User: What chemical problem does a binder face on the peptidase A2 domain-containing protein from Saganbacteria?

The target sequence is MITFKYRKEKNKFGKTIFRPVADIVLNSNDNSIEVGMYIDSGADVSLIPLSIGLALGFSQEASEIREMKGISSEPIPYVLKEVNFIFNNYKFKGKVAWALIEEIPILLGRMDIFTRFKIIFDESEKVINFVPKF

The starting minibinder is MEEYERRIRFFFQGIDVTFYIYPNYFIIYLDNGDPFKFKKEDYEISPHLDDLLSDLSEDKRKELSKIIRSLVKLFLFRR

This is the structural model for those sequences.
């Protein structure tokens, strides 16, 4: 069982809140970055902004660029990339949508993730548990 | 000491980089080096960033500078 504590934050009114954000390490080759990712069961694939992919050493060919529907009516250009997801000491390969813009949420989506784990949001203990399916 | 809004840590080609984002400024560390402070309105930080990265090869400086500028925009971008 892999456990992430909720992130303790202050909202814009100064009140302490706890957010269920998983601090995931993404890795590609010799590059890695720790990112706080919101778990989104409505997202088909995990989503990272331009700068996070650049930190992983990503580049794109124009023929690889796809489009997805964004928050606004404007399409979001992205490229599918393979990464290692590192959940504490548990490492596995999966795909992310590397958005070629910055103004998007950082999401942990269904592809390569939701089939691996039972995901439990425990509000009483302020933890997210990732329980391997197997 | 002021409370940071966010901490970001990444490793790029063997270089350990840490950002601390505060309300009006951010601080960058490379490996165990001295902190380098930037005002948020100075998100175009090319001259200061060259000083921070001066011990790196030219290719690493260019790549890391691009990444740092992108991360700065990501965390300073607001309406």
């Amino acid at each position: 069982m892999i456990t992430f504590k909720y992130r303790k934050e202050k909202n814009k009114f100064g009140k302490t809140i706890f957010r269920p954000v998983a601090d995931i390490v993404l890795n590609s080759n010799d590059n890695s970055i720790e990112v706080g990712m919101y778990i989104d069961s409505g997202a088909d694939v995990s989503l990272i902004p331009l700068s996070i992919g650049l930190a992983l050493g990503f580049s794109q060919e124009a023929s690889e660029i796809r489009e997805m529907k964004g928050i606004s009516s404007e399409p979001i250009p992205y490229v599918l990339k393979e990464v290692n997801f590192i959940f504490n000491n548990y490492k596995f390969k999966g795909k992310v949508a590397w958005a070629l813009i910055e103004e998007i949420p950082i999401l942990l989506g269904r592809m390569d993730i939701f089939t691996r784990f039972k995901i439990i949001f425990d509000e009483s203990e302020k933890v997210i548990n990732f329980v391997p399916k197997f | 000491m002021e409370e940071y809004e966010r901490r970001i840590r990444f490793f790029f080609q063997g270089i350990d980089v840490t950002f601390y984002i505060y309300p009006n400024y951010f601080i960058i560390y490379l490996d165990n080096g001295d902190p380098f402070k930037f005002k948020k309105e100075d998100y175009e930080i090319s001259p200061h960033l060259d000083d921070l990265l001066s011990d790196l090869s030219e290719d690493k400086r260019k790549e890391l500078s691009k990444i740092i500028r992108s991360l700065v925009k990501l965390f300073l971008f607001r309406r």

Advisor: It has to satisfy an exposed strand edge and cover a hydrophobic patch bordered by charges. The binder's first strand pairs with the target's S32 and E34, while its second helix lies against the target's P49, S51, L54 and A55. All structures and effects here come from computer prediction, not measurement.

User: Is binding preserved in a mutant with F to W at binder position 12 and F to Y at 75?

Advisor: Preserved and improved, the prediction says, so this becomes the parent sequence. In the first strand, F12 rests against the target's N31 and A55, whereas W12 only grazes those two and L54. Position 75 makes no lasting contact either way, so the contacts don't explain the gain.

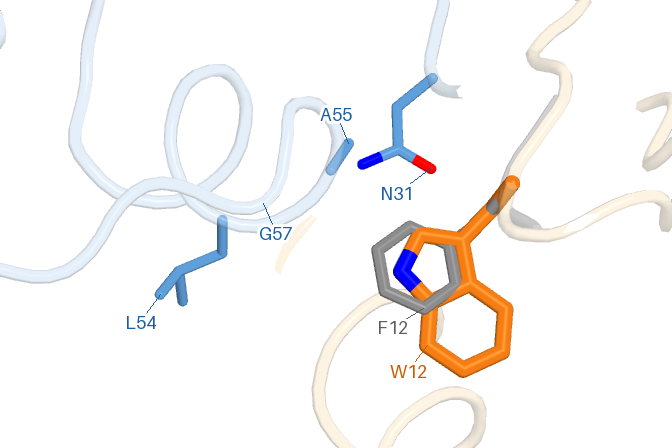
F to W at 12 near target N31, L54, A55 and G57, with the old side chain gray, the new orange and the target blue. Here and below, any dashes link polar atoms that lie close in one sampled model; a bond that most other predictions lack is treated as absent in the text.

User: What is the expected effect of R to A at 6, D to S at 34 and S to R at 70?

Advisor: They are expected to diminish binding. A6 gives up the arginine's contact with target R7 and salt bridge to target E9. On the helix, R70 trades packing against target S51 for a salt bridge with E102, and binder position 34 stays clear of the interface. The new charge pair evidently cannot offset the losses.

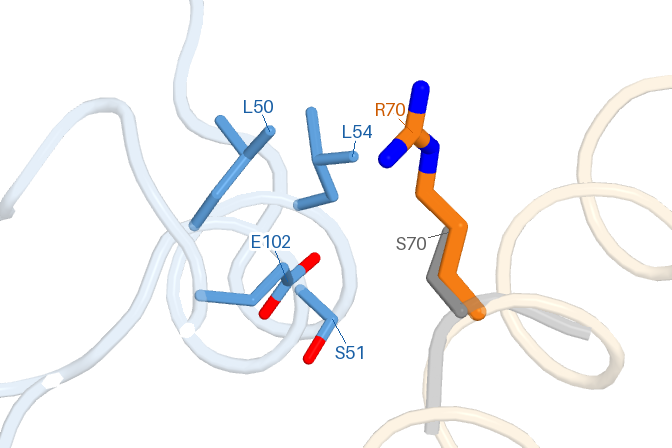
S to R at 70, with target L50, S51, L54 and E102.

User: Tell me whether R to G at 6, F to K at 11 and L to M at 71 leave binding better or worse.

Advisor: Neither; predicted binding is about equal, and the parent sequence stays. G6 loses its contacts, but K11 keeps the backbone hydrogen bond to target S32. The flexible M71 reaches target I52 as well as I33 and S51, and extra packing appears at target L54 and A55, perhaps compensating.

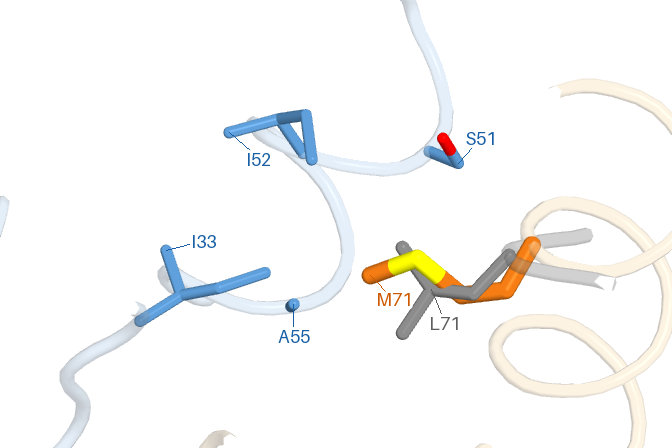
L to M at 71, with target I33, S51, I52 and A55.

User: I'm deciding whether to order I to E at 8, F to H at 11, W to F at 12 and K to E at 66. Better or worse?

Advisor: Better; computed binding improves, and all four are kept. The restored F12 settles against target N31 and A55, possibly fitting more snugly than tryptophan here. H11 preserves the bond to target S32, which uses only backbone atoms. E8 brushes target R7 and E34, and E66 brushes L54. No one substitution can be credited.

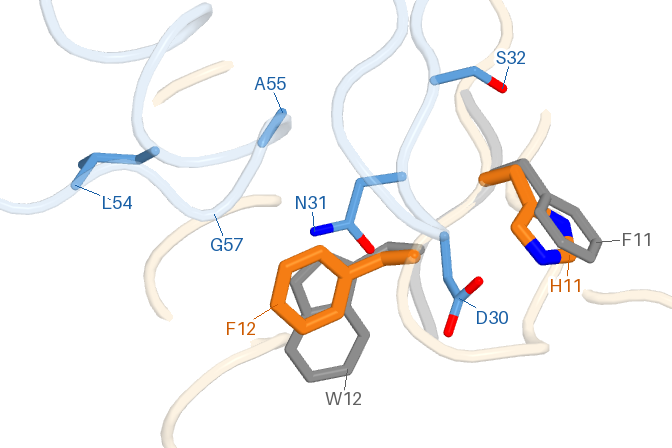
F to H at 11 and W to F at 12, with target D30, N31, S32, L54, A55 and G57.

User: Does binding survive R to E at 7, R to L at 9, Q to S at 13 and L to F at 74?

Advisor: No, it is predicted to fall sharply, with no reliable placement of the binder. In the parent sequence, R9 pairs with target E34, Q13 hydrogen-bonds to N31, and L74 sits against P49 and I52. R7 has no stable contact, but replacing both arginines makes the strand more negative beside an acidic target residue, which may contribute.

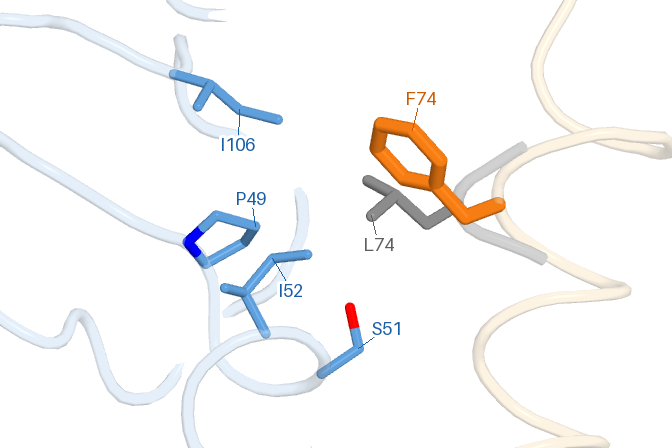
L to F at 74, overlaid on the parent's pose, with target P49, S51, I52 and I106.

User: What should I expect from H to K at 48, S to N at 70 and F to W at 77?

Advisor: Essentially no effect on predicted binding, so none is adopted. Position 48, in the first helix, remains out of contact. N70 is still small and polar and meets target S51 as serine does. W77 reaches target E103, a new contact that brings no net gain in this combination.

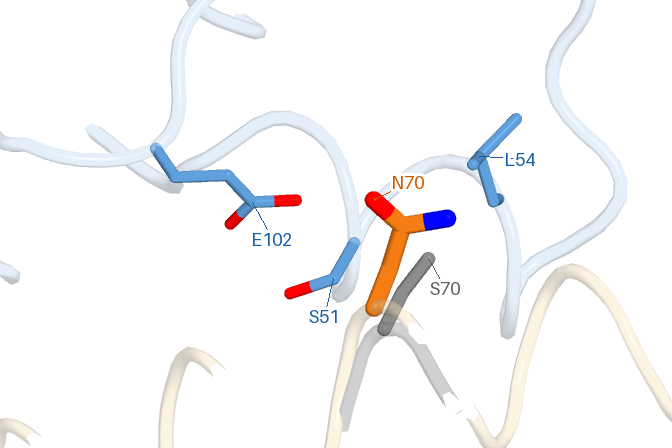
S to N at 70, with target S51, L54 and E102.

User: Is a mutant with R to Y at 9, F to K at 10, F to L at 12 and I to T at 67 better or worse?

Advisor: Far worse in the prediction, which finds no convincing bound arrangement. Besides removing the arginine next to target E34, it alters three hydrophobic contacts: F10 on target I33, F12 on N31 and A55, and I67 on L54 and A55. A charged lysine and a polar threonine probably cover that nonpolar surface poorly.

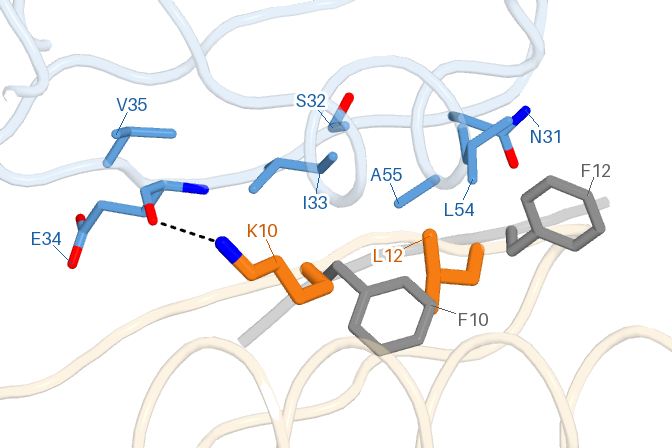
F to L at 12 and F to K at 10, with target N31, S32, I33, E34, V35, L54 and A55.

User: If I order R to D at 6 with R to W at 78, do I get a better binder?

Advisor: No, modelled binding drops. Near the helix's end, R78 hydrogen-bonds to the backbone of target E102 and I104 and leans on I106. W78 lies against I104 and P105 without those bonds. D6 removes a like-charge pairing with target R7 but makes no contact of its own. Either substitution could be responsible.

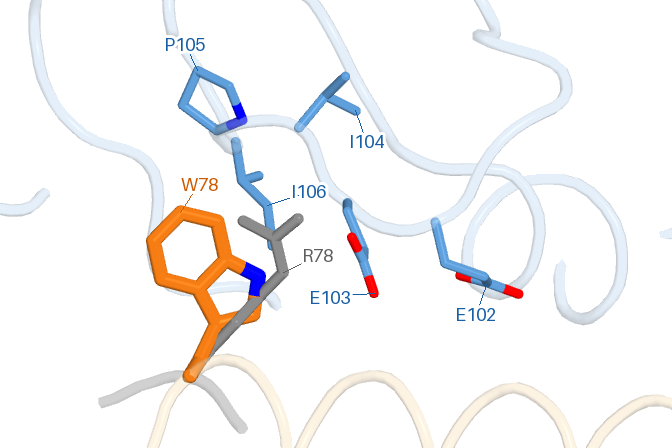
R to W at 78, with target E102, E103, I104, P105 and I106.

User: Is binding maintained with R to A at 6, F to I at 10, S to N at 70 and R to M at 78?

Advisor: No, the prediction is that it's reduced. I10 still covers target I33, but A6 touches nothing and N70 only skims target S51 and L54. M78 keeps the contact with target I106 while losing arginine's hydrogen bonds. With several contacts thinning together, the cause can't be assigned.

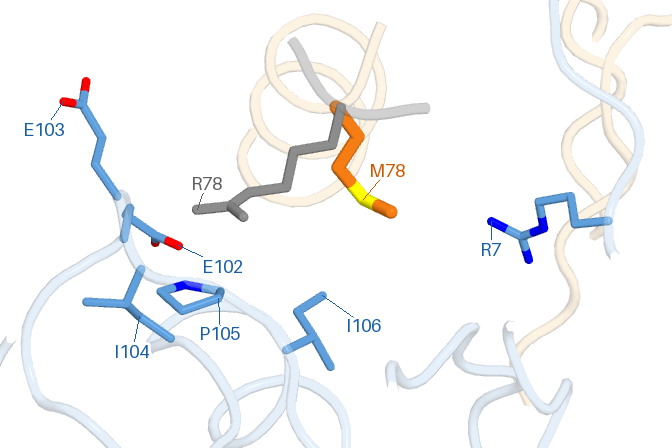
R to M at 78, with target R7, E102, E103, I104, P105 and I106.

User: Briefly, what do R to Y at 9, Q to L at 13 and S to N at 70 do?

Advisor: They are expected to diminish binding greatly, leaving no dependable pose. N70 has appeared in a neutral mutant, so suspicion falls on the residues facing target E34 and N31. Tyrosine could in principle make R9's backbone bond, which suggests that arginine's side chain matters, unless leucine in the loop is the problem.

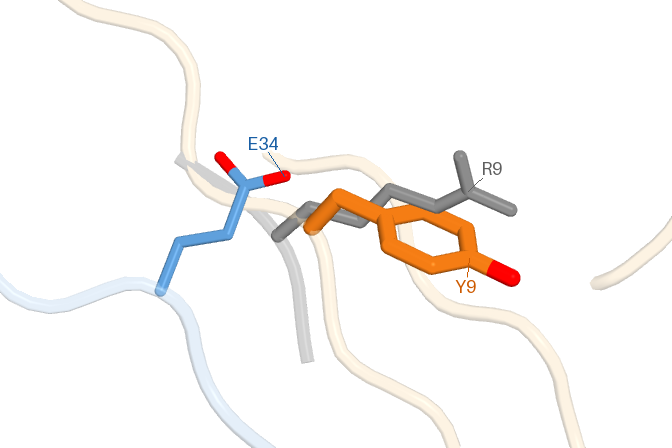
R to Y at 9, overlaid on the parent's pose, with target E34.

User: How do M to H at 1, E to V at 8 and Q to K at 13 compare with the parent sequence?

Advisor: Better by prediction, and they carry forward. Where E8 only brushes the target, V8 packs against its I33; valine suits both a strand and a nonpolar neighbor. K13 retains the hydrogen bond to target N31, and position 1 stays free. The binder's R9 also gains a hydrogen bond to target E34, and E66 sits more firmly on L54.

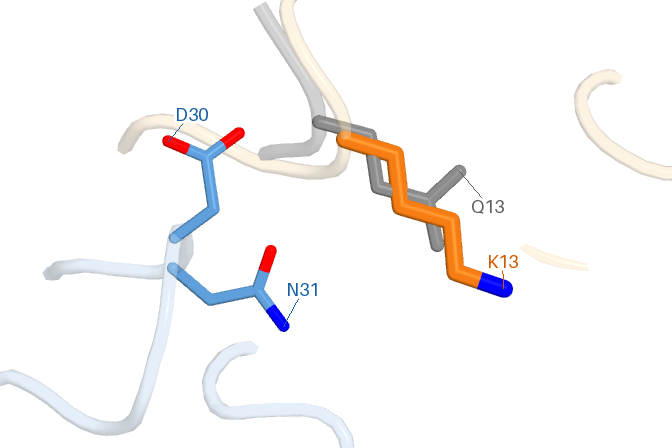
Q to K at 13, with target D30 and N31.

User: Would R to Q at 9 with F to R at 10 be a better or worse order?

Advisor: Much worse; the modelled complex loses any trustworthy arrangement. R9 now holds target E34 through backbone bonds, packing and a salt bridge, and neutral glutamine cannot supply that bridge. Adjacent strand residues point opposite ways, so R10 is unlikely to substitute, and it would put a charge where F10 covers target I33.

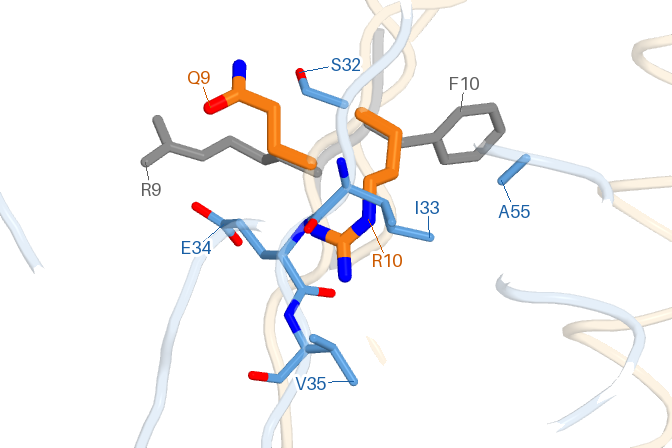
F to R at 10 and R to Q at 9, with target S32, I33, E34, V35 and A55.

User: Is binding preserved with S to N at 70, R to M at 78 and R to Q at 79?

Advisor: Preserved and predicted to improve, giving a new parent sequence. N70 touches target E102 as well as S51, K73 comes against E102 and E103, and R6 regains its bridge to target E9. Yet M78 loses arginine's hydrogen bonds and only grazes target Y38 and I106, and F12, L71 and L74 each shed a contact. Q79 touches nothing. The helix may be settling differently against the acidic loop.

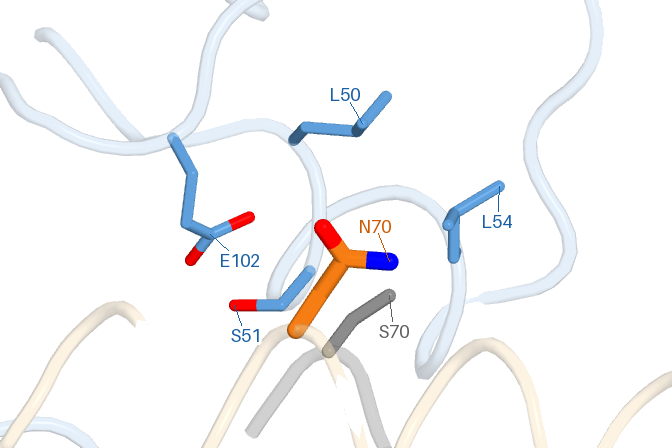
S to N at 70, with target L50, S51, L54 and E102.

User: What effect is expected from F to I at 10, L to F at 52 and F to W at 77?

Advisor: They are expected to enhance binding and are retained. I10 keeps hydrophobic contact with target I33, and position 52 stays off the interface. The larger ring of W77 adds target P105 to its contacts with E103 and I104, while L74 gains I106. That broader coverage plausibly outweighs one hydrogen bond lost by R9.

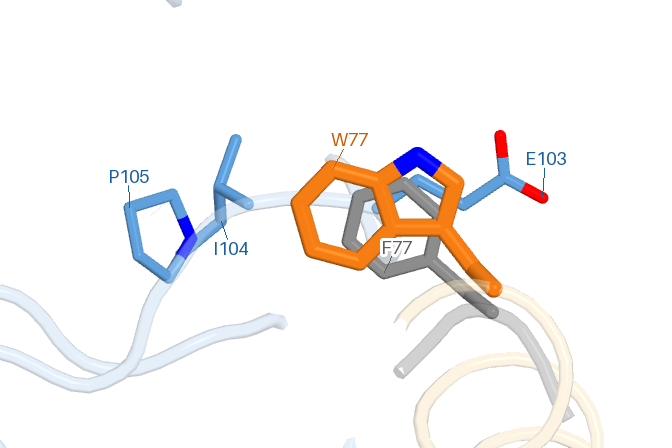
F to W at 77, with target E103, I104 and P105.

User: Do R to V at 7, I to V at 15 and R to A at 69 leave binding better or worse?

Advisor: Neither; it looks about equal in the prediction, so the parent sequence stands. V7 gives up a salt bridge and only just reaches target E34, while positions 15 and 69 make no persistent contact. That bridge seems dispensable, perhaps because R9 engages the same glutamate.

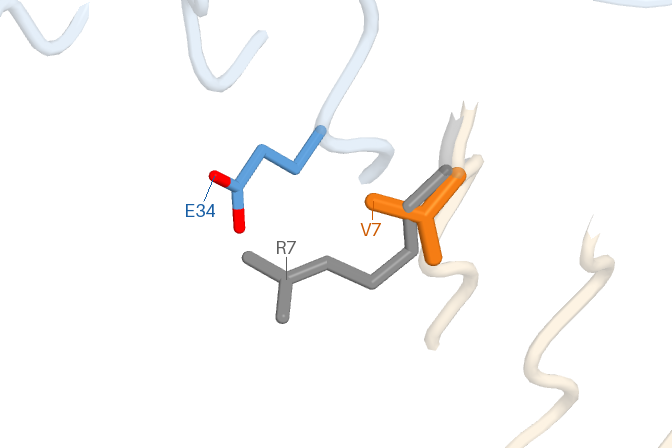
R to V at 7, with target E34.

User: I'm considering ordering E to K at 5, P to T at 23 and D to T at 50. Better or worse?

Advisor: Neither, predicted binding is about the same, and they are not kept. Position 5 passes lightly by target R7 with either charge, and binder positions 23 and 50 lie away from the interface.

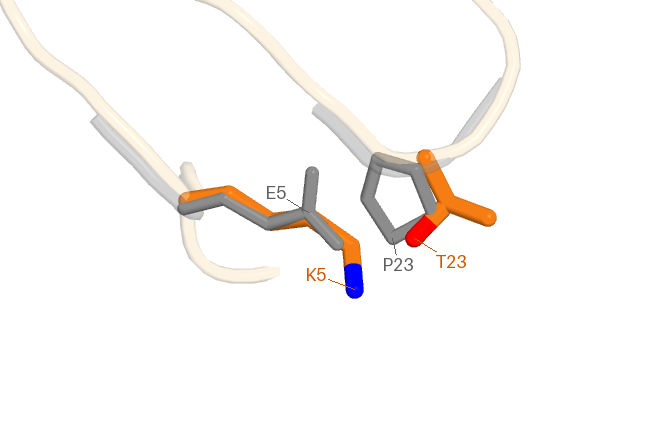
E to K at 5 and P to T at 23, with no target residue near enough to draw.

User: Does binding hold with K to W at 13, I to V at 67 and M to S at 78?

Advisor: No, a large reduction is predicted. W13 keeps the bond to target N31 and adds packing there and on D30, while S78 loses a faint contact with Y38. The shorter V67 retains target A55 but loses L54. E66 also leaves L54, and N70 and K73 leave E102. Despite a few gains elsewhere, the helix appears less well seated, possibly through the smaller residue at 67.

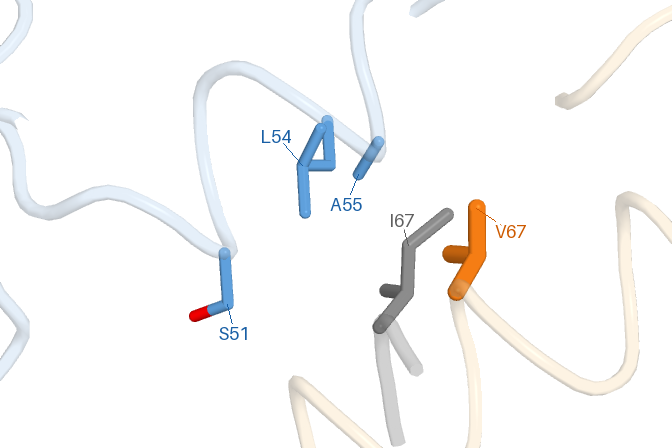
I to V at 67, with target S51, L54 and A55.

User: What is the expected effect of H to Y at 11, N to W at 70 and L to R at 74?

Advisor: They are expected to diminish binding. Y11 keeps the backbone bond to target S32, and W70 adds L50. R74 gains a salt bridge to target E102 and bonds to the loop's backbone but loses P49. K73 leaves target E102 and E103, and W77 leaves I104, so the two larger residues may be crowding out their neighbors.

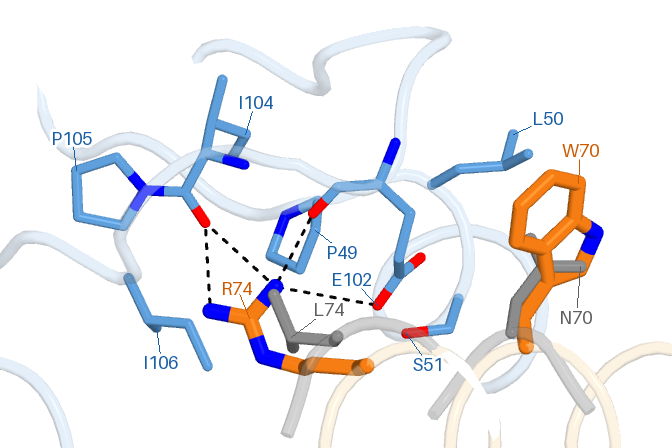
L to R at 74 and N to W at 70, with target P49, L50, S51, E102, I104, P105 and I106.

User: Which design is best overall, and what does this target want?

Advisor: The mutant that introduces I10, F52 and W77 together, which has a confident modelled interface and is predicted to bind far better than the start.

Its sequence is HEEYERRVRIHFKGIDVTFYIYPNYFIIYLDNGDPFKFKKEDYEISPHLDDFLSDLSEDKRKELSEIIRNLVKLYLWMQ

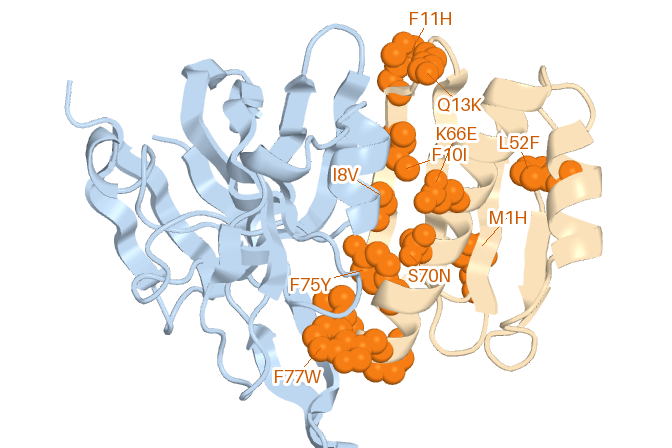
The final complex, with the target pale blue, the binder pale orange and side chains that differ from the start as orange spheres.

The predictions favor a strand paired with target S32 and E34, with arginine at binder position 9. Every mutant replacing it loses its pose, though always alongside other substitutions. They favor hydrophobic residues at 8 and 10 over target I33 and an aromatic one at 12 against A55. Position 11 bonds through its backbone and tolerates variety, while glutamine or lysine at 13 serves target N31. R6 seems worth keeping near target E9, since its replacement appears in no improved mutant.

On the helix, they favor isoleucine at 67 against target L54 and A55, a small polar residue at 70, leucines at 71 and 74, and lysine at 73 and tryptophan at 77 against the target's E102 to P105 loop. They disfavor mutants that put a charge at 10, shrink 67, or place bulky residues at 70 and 74, even when a new salt bridge forms.